# Mutational analysis of a minibinder against a DUF427 protein

The target is a bacterial DUF427 domain-containing protein. Its site consists of loops and strands rich in aromatic residues and prolines.

Target sequence: MNRKIGEARHVGPDMTSRPVLEPTAEHPITVTPTGRHVTVRVNGTVIAETDDALTLKEASYPPVQYIPLADVDGSVLRRSDTTTYCPYKGEANYYSLEFGSGSEGAALDDAIWTYEQPYPAVADIAGRVAFYPDKAEITVA

Starting 68-residue binder: NKEKREEFKNEVIVELAKKFPYPLKPEVVEFLDNMITASKKELEKLAEKIKKKKVKEFLKEQIKKLFQ

Predicted complex (target, then binder):
Amino acid sequence: MNRKIGEARHVGPDMTSRPVLEPTAEHPITVTPTGRHVTVRVNGTVIAETDDALTLKEASYPPVQYIPLADVDGSVLRRSDTTTYCPYKGEANYYSLEFGSGSEGAALDDAIWTYEQPYPAVADIAGRVAFYPDKAEITVA
Amino acid sequence: NKEKREEFKNEVIVELAKKFPYPLKPEVVEFLDNMITASKKELEKLAEKIKKKKVKEFLKEQIKKLFQ
């Protein structure tokens, strides 16, 4: 048993009871290079910009851009203690956005998710983050 | 019993992943963790914390199924 990595990723009361699913023809998941310039804005301020995004397409859902963490403005990021779980992708971790631009440290809690140790089907999204579209404006040019 | 609730919780987790595109918000996680032991009234209170209306409505339906 590999306790060094698996034990460190356990959250919640009973991790052995969590379902794990593989993508299927009825619920396909693909991860491919976006191939376009991606910009993320909050209230008009660019906080991320990259040519190296990946597009995750899942079932009939809108595509999701996964942006390298290094291409996000680190000065506005605050790591959150929030976690959630997806049976296809693994445990999600979060960042909040915090702006010290003079509006009393305006913040968007848990605006960004990431899978730090994604399940194999989506392994390529490791080291990348995604934004909720109701909290940030995402432009793919 | 707890075993049946754990099985139902796992079914709800799977349905959420198949119905909703974004990771579940923390209040949804709190709801799911409490499905093992909470009363119907407690789960209804937790469901009201959920801001996304479609997710809230789905979870309220799961409460009805759990306690029928």

The binder's first helix lies against target Pro19, Leu21, Pro87 and Tyr88. The following loop passes target Tyr61, Trp113 and Tyr132, and the second helix begins beside target Thr82 and Thr84. All structures and changes in binding described here are computed, not measured.

## Valine 29 to serine

Binder Val29, which rests against target Thr84 from the second helix, becomes serine. Owing to this mutation, the modelled complex strengthens, and the variant becomes the running best. Ser29 hydrogen-bonds to the backbone of target Thr83, and binder Ile13 gains contact with target Tyr85. A small hydroxyl group may suit this polar edge.

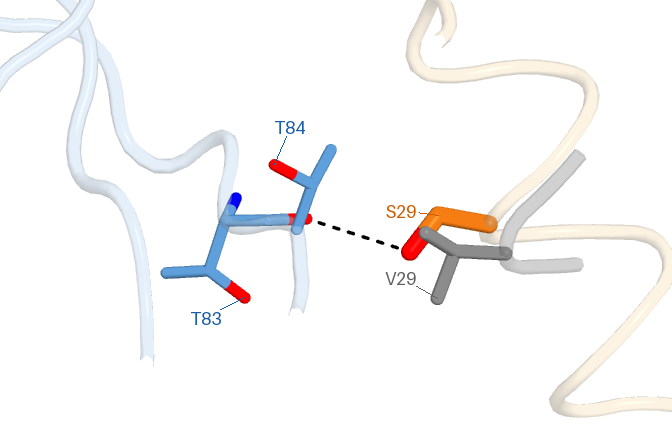
Valine 29 to serine, with the old side chain gray, the new one orange, and target Thr83 and Thr84 blue. Each close-up shows one of several predicted models, with close polar atoms joined by dashes; the text goes by what most predictions agree on, which may be fewer bonds.

## Lysine 19 to tryptophan and proline 21 to isoleucine

Binder Lys19 grazes target Tyr61 from the first helix, while binder Pro21 packs against it from the loop. With tryptophan and isoleucine in their places, predicted binding moves sharply downward. The binder cannot be placed reliably. Added bulk or lost rigidity could be responsible.

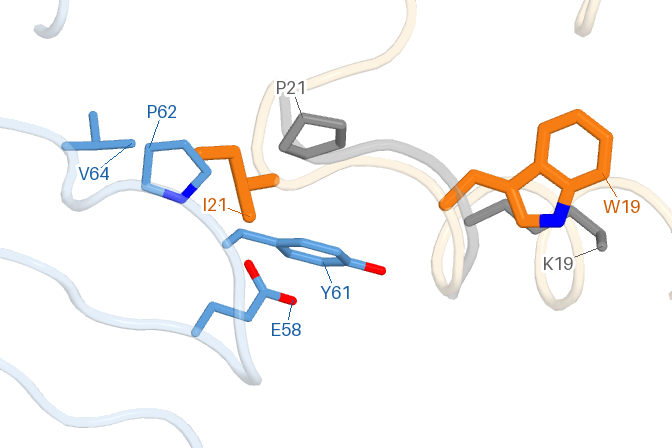
Lysine 19 to tryptophan and proline 21 to isoleucine, near target Tyr61 and Pro62.

## Asparagine 10 to glutamate

In the first helix, binder Asn10 hydrogen-bonds to the backbone of target Ser17 and touches target Pro19. Computationally, the glutamate variant binds unfavorably compared with the running best. The packing survives but the hydrogen bond disappears, plausibly because a carboxylate cannot replace an amide as donor.

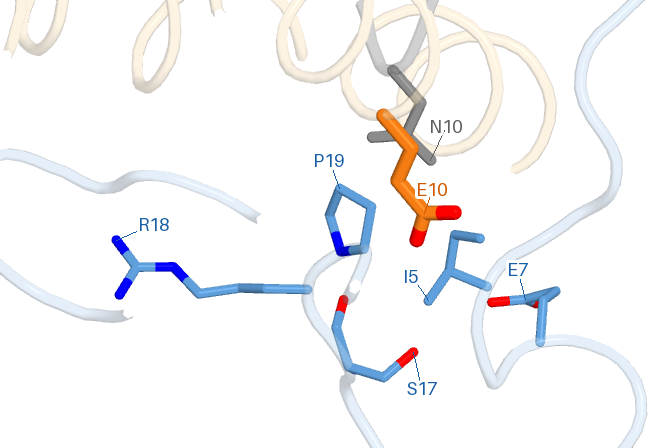
Asparagine 10 to glutamate, beside target Ser17 and Pro19.

## Phenylalanine 20 to aspartate and serine 29 to threonine

Phe20 in the binder loop brushes target Tyr61, and binder Ser29 bonds to target Thr83. Versus the running best, the aspartate and threonine pair is predicted to bind far worse. No dependable arrangement emerges. Replacing an aromatic ring with a charge may unsettle the loop, although threonine could contribute.

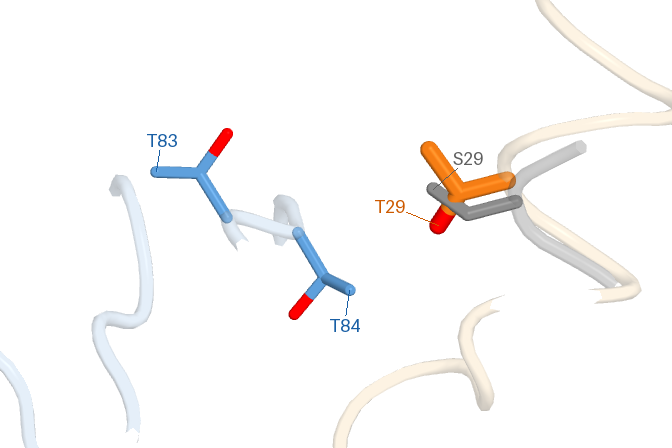
Serine 29 to threonine, beside target Thr83 and Thr84.

## Leucine 24 to isoleucine

Leu24 in the binder loop only skims target Thr84, Tyr94 and Tyr132 in the running best. With isoleucine, predicted binding goes up, and the mutation is carried forward. Ile24 settles against target Thr84, perhaps because branching nearer the backbone fits this surface. The backbone of binder Phe20 also bonds to target Tyr61, and binder Lys25 no longer sits near the like-charged target Lys135.

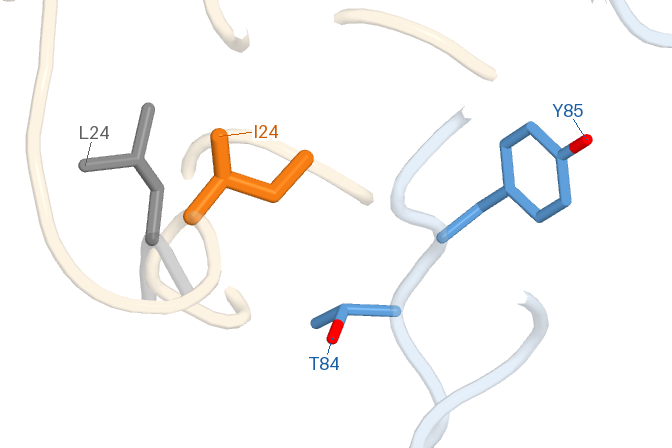
Leucine 24 to isoleucine, beside target Thr84 and Tyr85.

## Valine 14 to isoleucine and phenylalanine 20 to glutamine

Binder Val14 meets target Pro19 and Leu21 from the first helix, while the backbone of binder Phe20 bonds to target Tyr61. Owing to their mutation to isoleucine and glutamine, the modelled complex weakens greatly. These contacts all persist, leaving the loss unexplained.

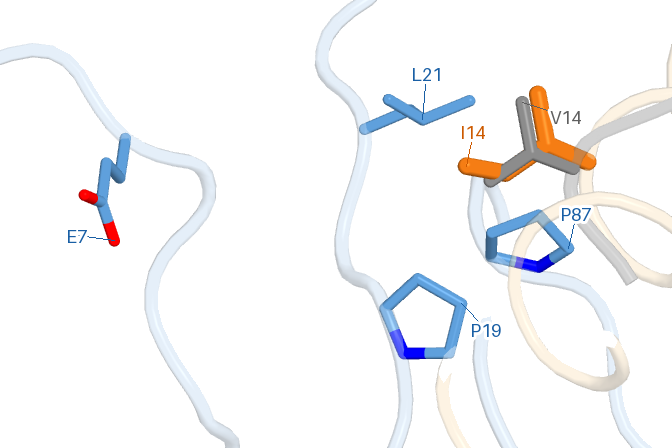
Valine 14 to isoleucine, near target Pro19, Leu21 and Pro87.

## Lysine 19 to histidine and phenylalanine 20 to leucine

Binder Lys19 and Phe20 both form backbone hydrogen bonds to target Tyr61. Per the model, binding moves steeply downward with histidine and leucine there. His19 keeps its bond, Leu20 retains only slight contact, and binder Pro23 gains packing against target Ala92. Phenylalanine may support the loop's shape, but its effect is not isolated.

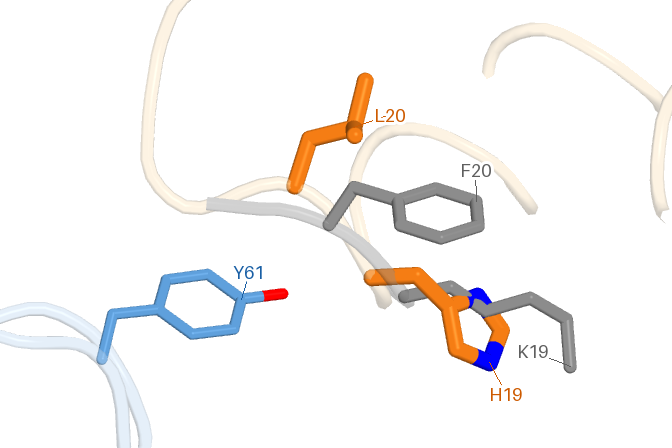
Lysine 19 to histidine and phenylalanine 20 to leucine, beside target Tyr61.

## Lysine 18 to tyrosine

Binder Lys18, late in the first helix, also bonds to target Tyr61 through its backbone. Computationally, the tyrosine variant binds very unfavorably compared with the running best. Tyr18 preserves the bond and adds packing against target His27, so the contacts do not account for the decline.

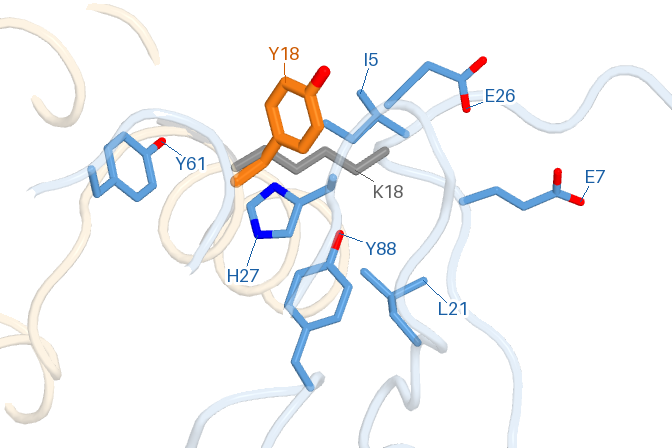
Lysine 18 to tyrosine, near target His27 and Tyr61.

## Tyrosine 22 to glycine

Tyr22 in the binder loop lies against target Val64, Trp113 and Pro133. Versus the running best, the glycine variant is expected to bind worse. Gly22 makes no lasting contact, and binder Lys19 loses its bond to target Tyr61. Removing the ring probably uncovers a hydrophobic patch and loosens the loop.

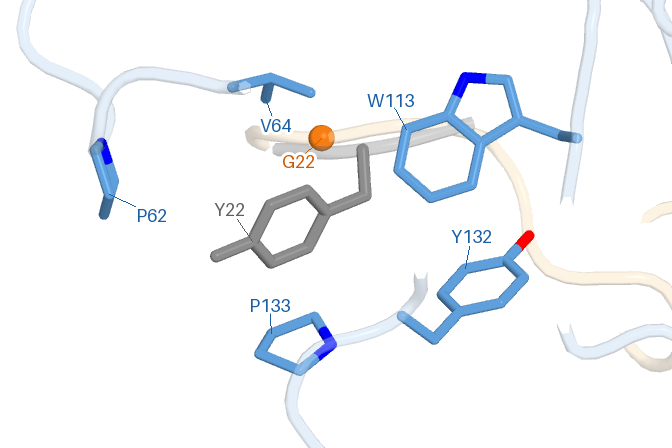
Tyrosine 22 to glycine, near target Val64, Trp113 and Pro133.

## Tyrosine 22 to valine

The same binder tyrosine, covering target Val64, Trp113 and Pro133, next becomes valine. Predicted binding goes down. Val22 only grazes target Glu58 and Lys89, and binder Ile24 loses its packing against target Thr84. Valine is hydrophobic but apparently too short to replace the ring.

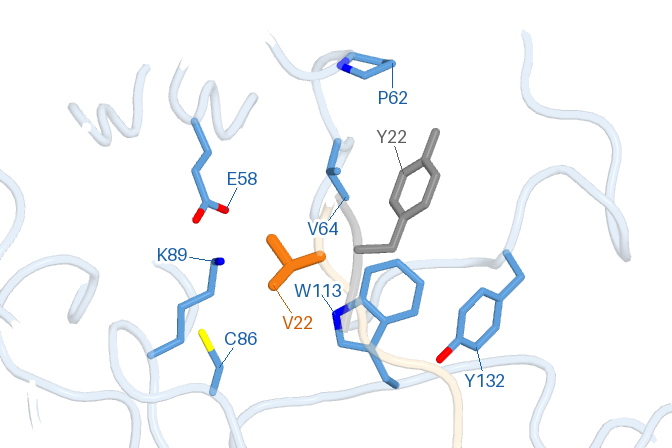
Tyrosine 22 to valine, near target Glu58, Val64, Lys89 and Trp113.

## Proline 21 to valine

Binder Pro21, which leans on target Tyr61, becomes valine. Owing to this mutation, the computed complex weakens. Valine touches the same ring, suggesting that proline's advantage lies in restraining the loop backbone.

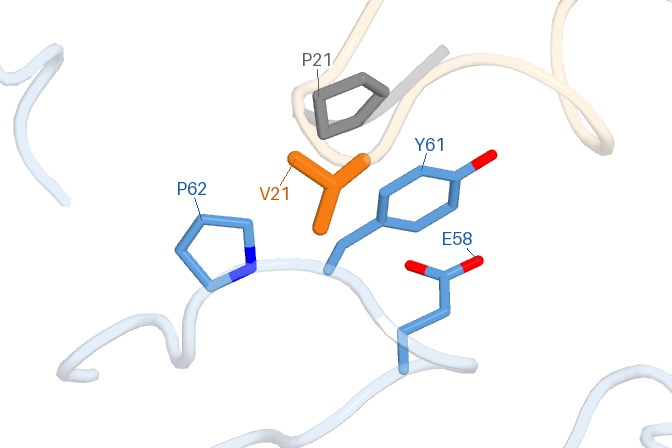
Proline 21 to valine, beside target Tyr61 and Pro62.

## Lysine 19 to arginine and proline 26 to lysine

Binder Lys19 bonds through its backbone to target Tyr61, and Pro26 opens the binder's second helix against target Thr82 and Asp110. Per the model, arginine and lysine move binding strongly upward, and both join the running best.

Arg19 keeps the backbone bond, Lys26 still touches target Thr82, and binder Pro23 gains packing against target Tyr132. However, binder Asn10 loses its bond to target Ser17, and binder Lys25 trades a salt bridge with target Asp134 for proximity to target Lys135. Positive charge near target Asp110, or a reseated loop, may help, but neither mutation can be credited alone.

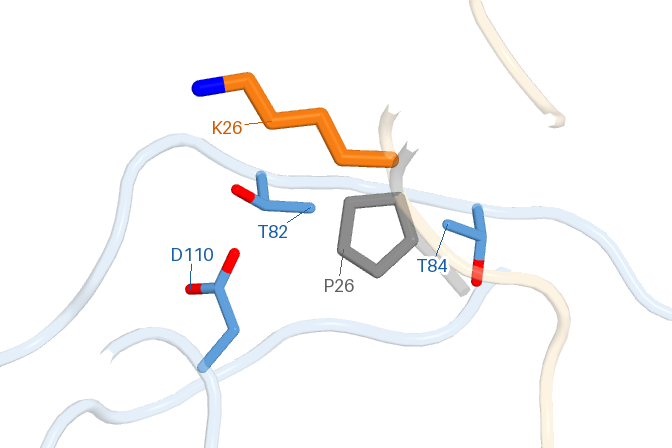
Proline 26 to lysine, near target Thr82, Thr84 and Asp110.

## Isoleucine 13 to phenylalanine

Ile13 in the binder's first helix nestles among target Pro19, Tyr85 and Pro87. Versus the running best, the phenylalanine variant is predicted to bind far worse. Its placement is uncertain, and the ring is probably too large for this space.

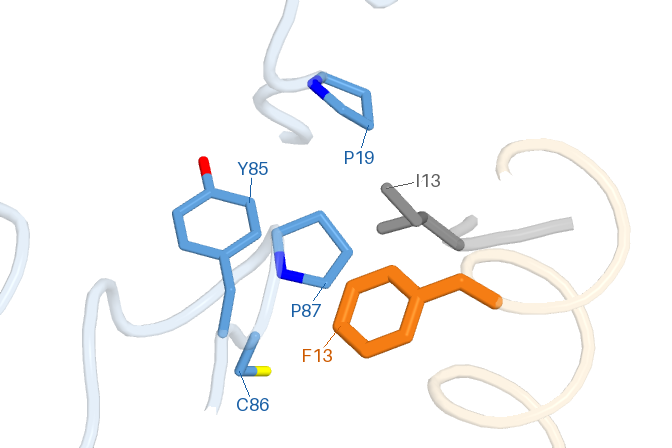
Isoleucine 13 to phenylalanine, near target Pro19, Tyr85 and Pro87.

## Lysine 2 to glycine

Binder Lys2, early in the first helix, has no persistent target contact. With glycine, predicted binding goes down. Gly2 also makes none, but binder Tyr22 shifts from target Val64 and Trp113 to Tyr85 and Cys86. Binder Ala17 loses its backbone bond to target Tyr61, while binder Lys26 gains a salt bridge with target Asp110. Glycine may act indirectly by destabilizing the helix.

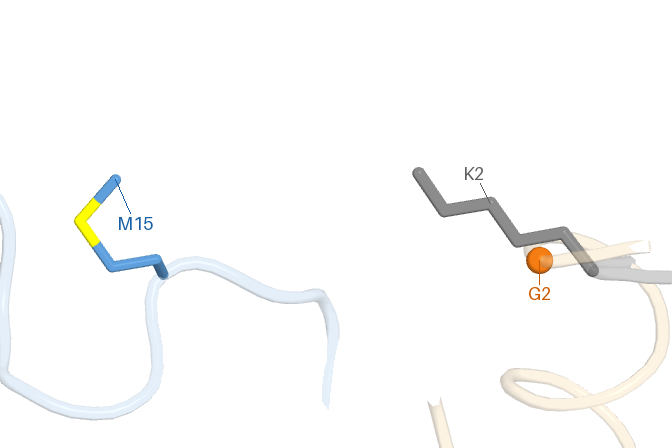
Lysine 2 to glycine, shown with target Met15.

## Lysine 25 to leucine and lysine 26 to leucine

Binder Lys25 touches target Tyr132 near target Lys135, and binder Lys26 touches target Thr82. Computationally, the double leucine variant binds unfavorably compared with the running best. Leu25 now meets target Thr84 and Cys86, and Leu26 meets target Tyr94 and Tyr132. Binder Asn10 recovers its hydrogen bond, but binder Tyr22 leaves target Tyr132 and Pro133, and binder Pro23 leaves target Trp113. Displacing the loop seemingly outweighs any relief from charge repulsion.

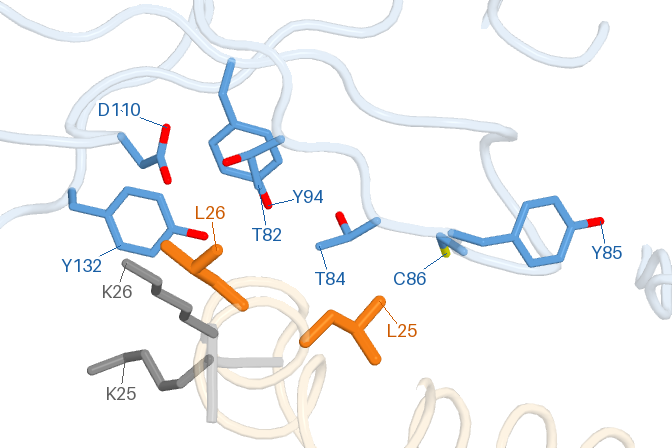
Lysines 25 and 26 to leucine near target Thr84, Tyr94 and Tyr132, with the old binder laid onto the new pose.

## Alanine 17 to glutamine and proline 23 to tyrosine

Ala17 in the binder's first helix packs against target Pro87 and Tyr88, and Pro23 in its loop against target Trp113 and Tyr132. Their backbones bond to target Tyr61 and Tyr132, respectively. Owing to glutamine and tyrosine at these positions, the modelled complex weakens greatly. No reliable binding geometry remains, possibly because either larger residue crowds the interface.

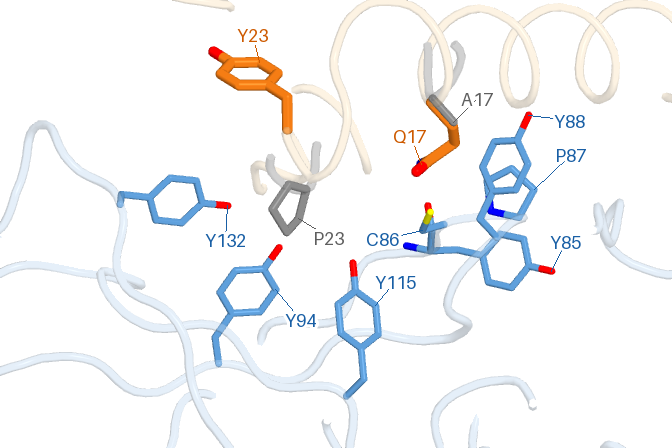
Alanine 17 to glutamine and proline 23 to tyrosine near target Pro87, Tyr88 and Tyr132, with the variant laid onto the earlier pose.

## Lysine 2 to valine

Binder Lys2, still without a stable target partner, becomes valine. Per the model, binding moves neither appreciably up nor down, and lysine is retained. Val2 likewise stays free of steady contact, suggesting that the earlier loss reflects glycine's flexibility more than the missing charge.

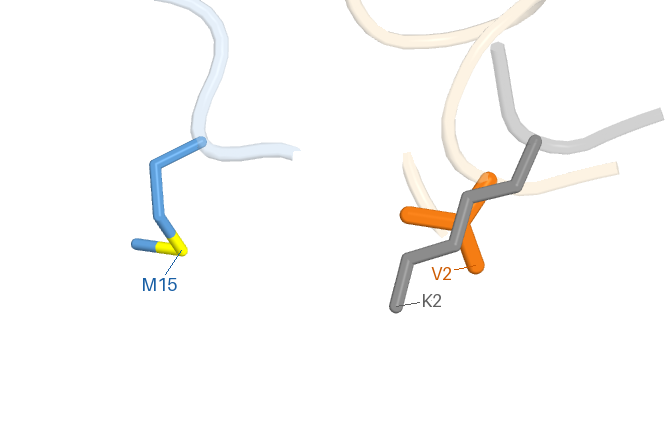
Lysine 2 to valine, shown with target Met15.

## Alanine 17 to phenylalanine

Binder Ala17, seated against target Pro87 and Tyr88 and bonded to target Tyr61, becomes phenylalanine. Computationally, this variant binds far less favorably than the running best. It cannot be positioned with confidence, which suggests that only a small side chain fits here.

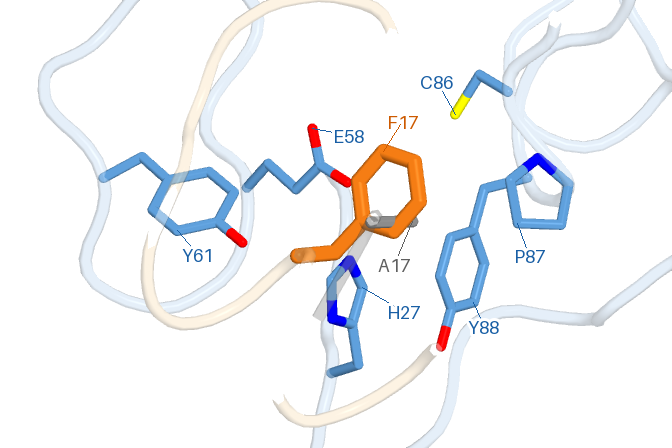
Alanine 17 to phenylalanine, near target Tyr61, Pro87 and Tyr88.

## The final design and the target's preferences

The overall best carries valine 29 to serine, leucine 24 to isoleucine, lysine 19 to arginine and proline 26 to lysine. It is predicted to bind far better than the start, with a confidently modelled interface.

Final sequence: NKEKREEFKNEVIVELAKRFPYPIKKEVSEFLDNMITASKKELEKLAEKIKKKKVKEFLKEQIKKLFQ

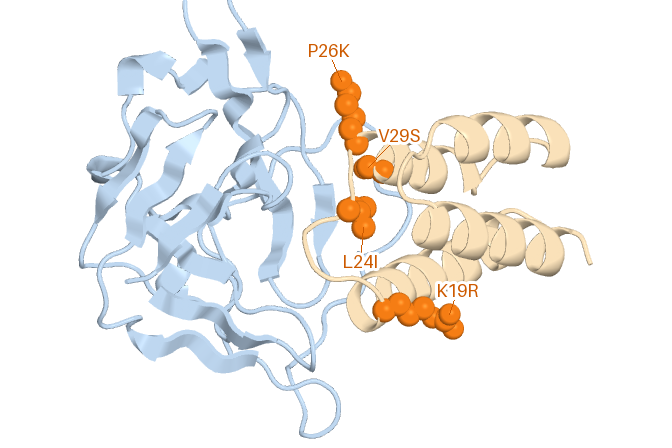
The final complex, with the target pale blue, the binder pale orange and the mutated side chains as orange spheres.

The predictions favor a compact hydrophobic helix face, with binder Ile13, Val14 and Ala17 against the surface around target Pro19 and Pro87, and asparagine over glutamate at binder position 10. The backbone of binder residues 17 to 20 hydrogen-bonds to target Tyr61. In the binder loop, they favor rigid Pro21 against that tyrosine, aromatic Tyr22 and compact Pro23 over target Trp113 and Tyr132, and branched Ile24 against target Thr84. Binder Phe20 appears worth keeping, although it is only ever replaced alongside another mutation.

Binder Arg19 and Lys26 are favored as a pair, and serine over valine at position 29, although its hydrogen bond is absent from the final interface. The predictions disfavor aromatic bulk at binder positions 13, 17 and 18, small residues at 22, paired leucines at 25 and 26, and glycine at 2.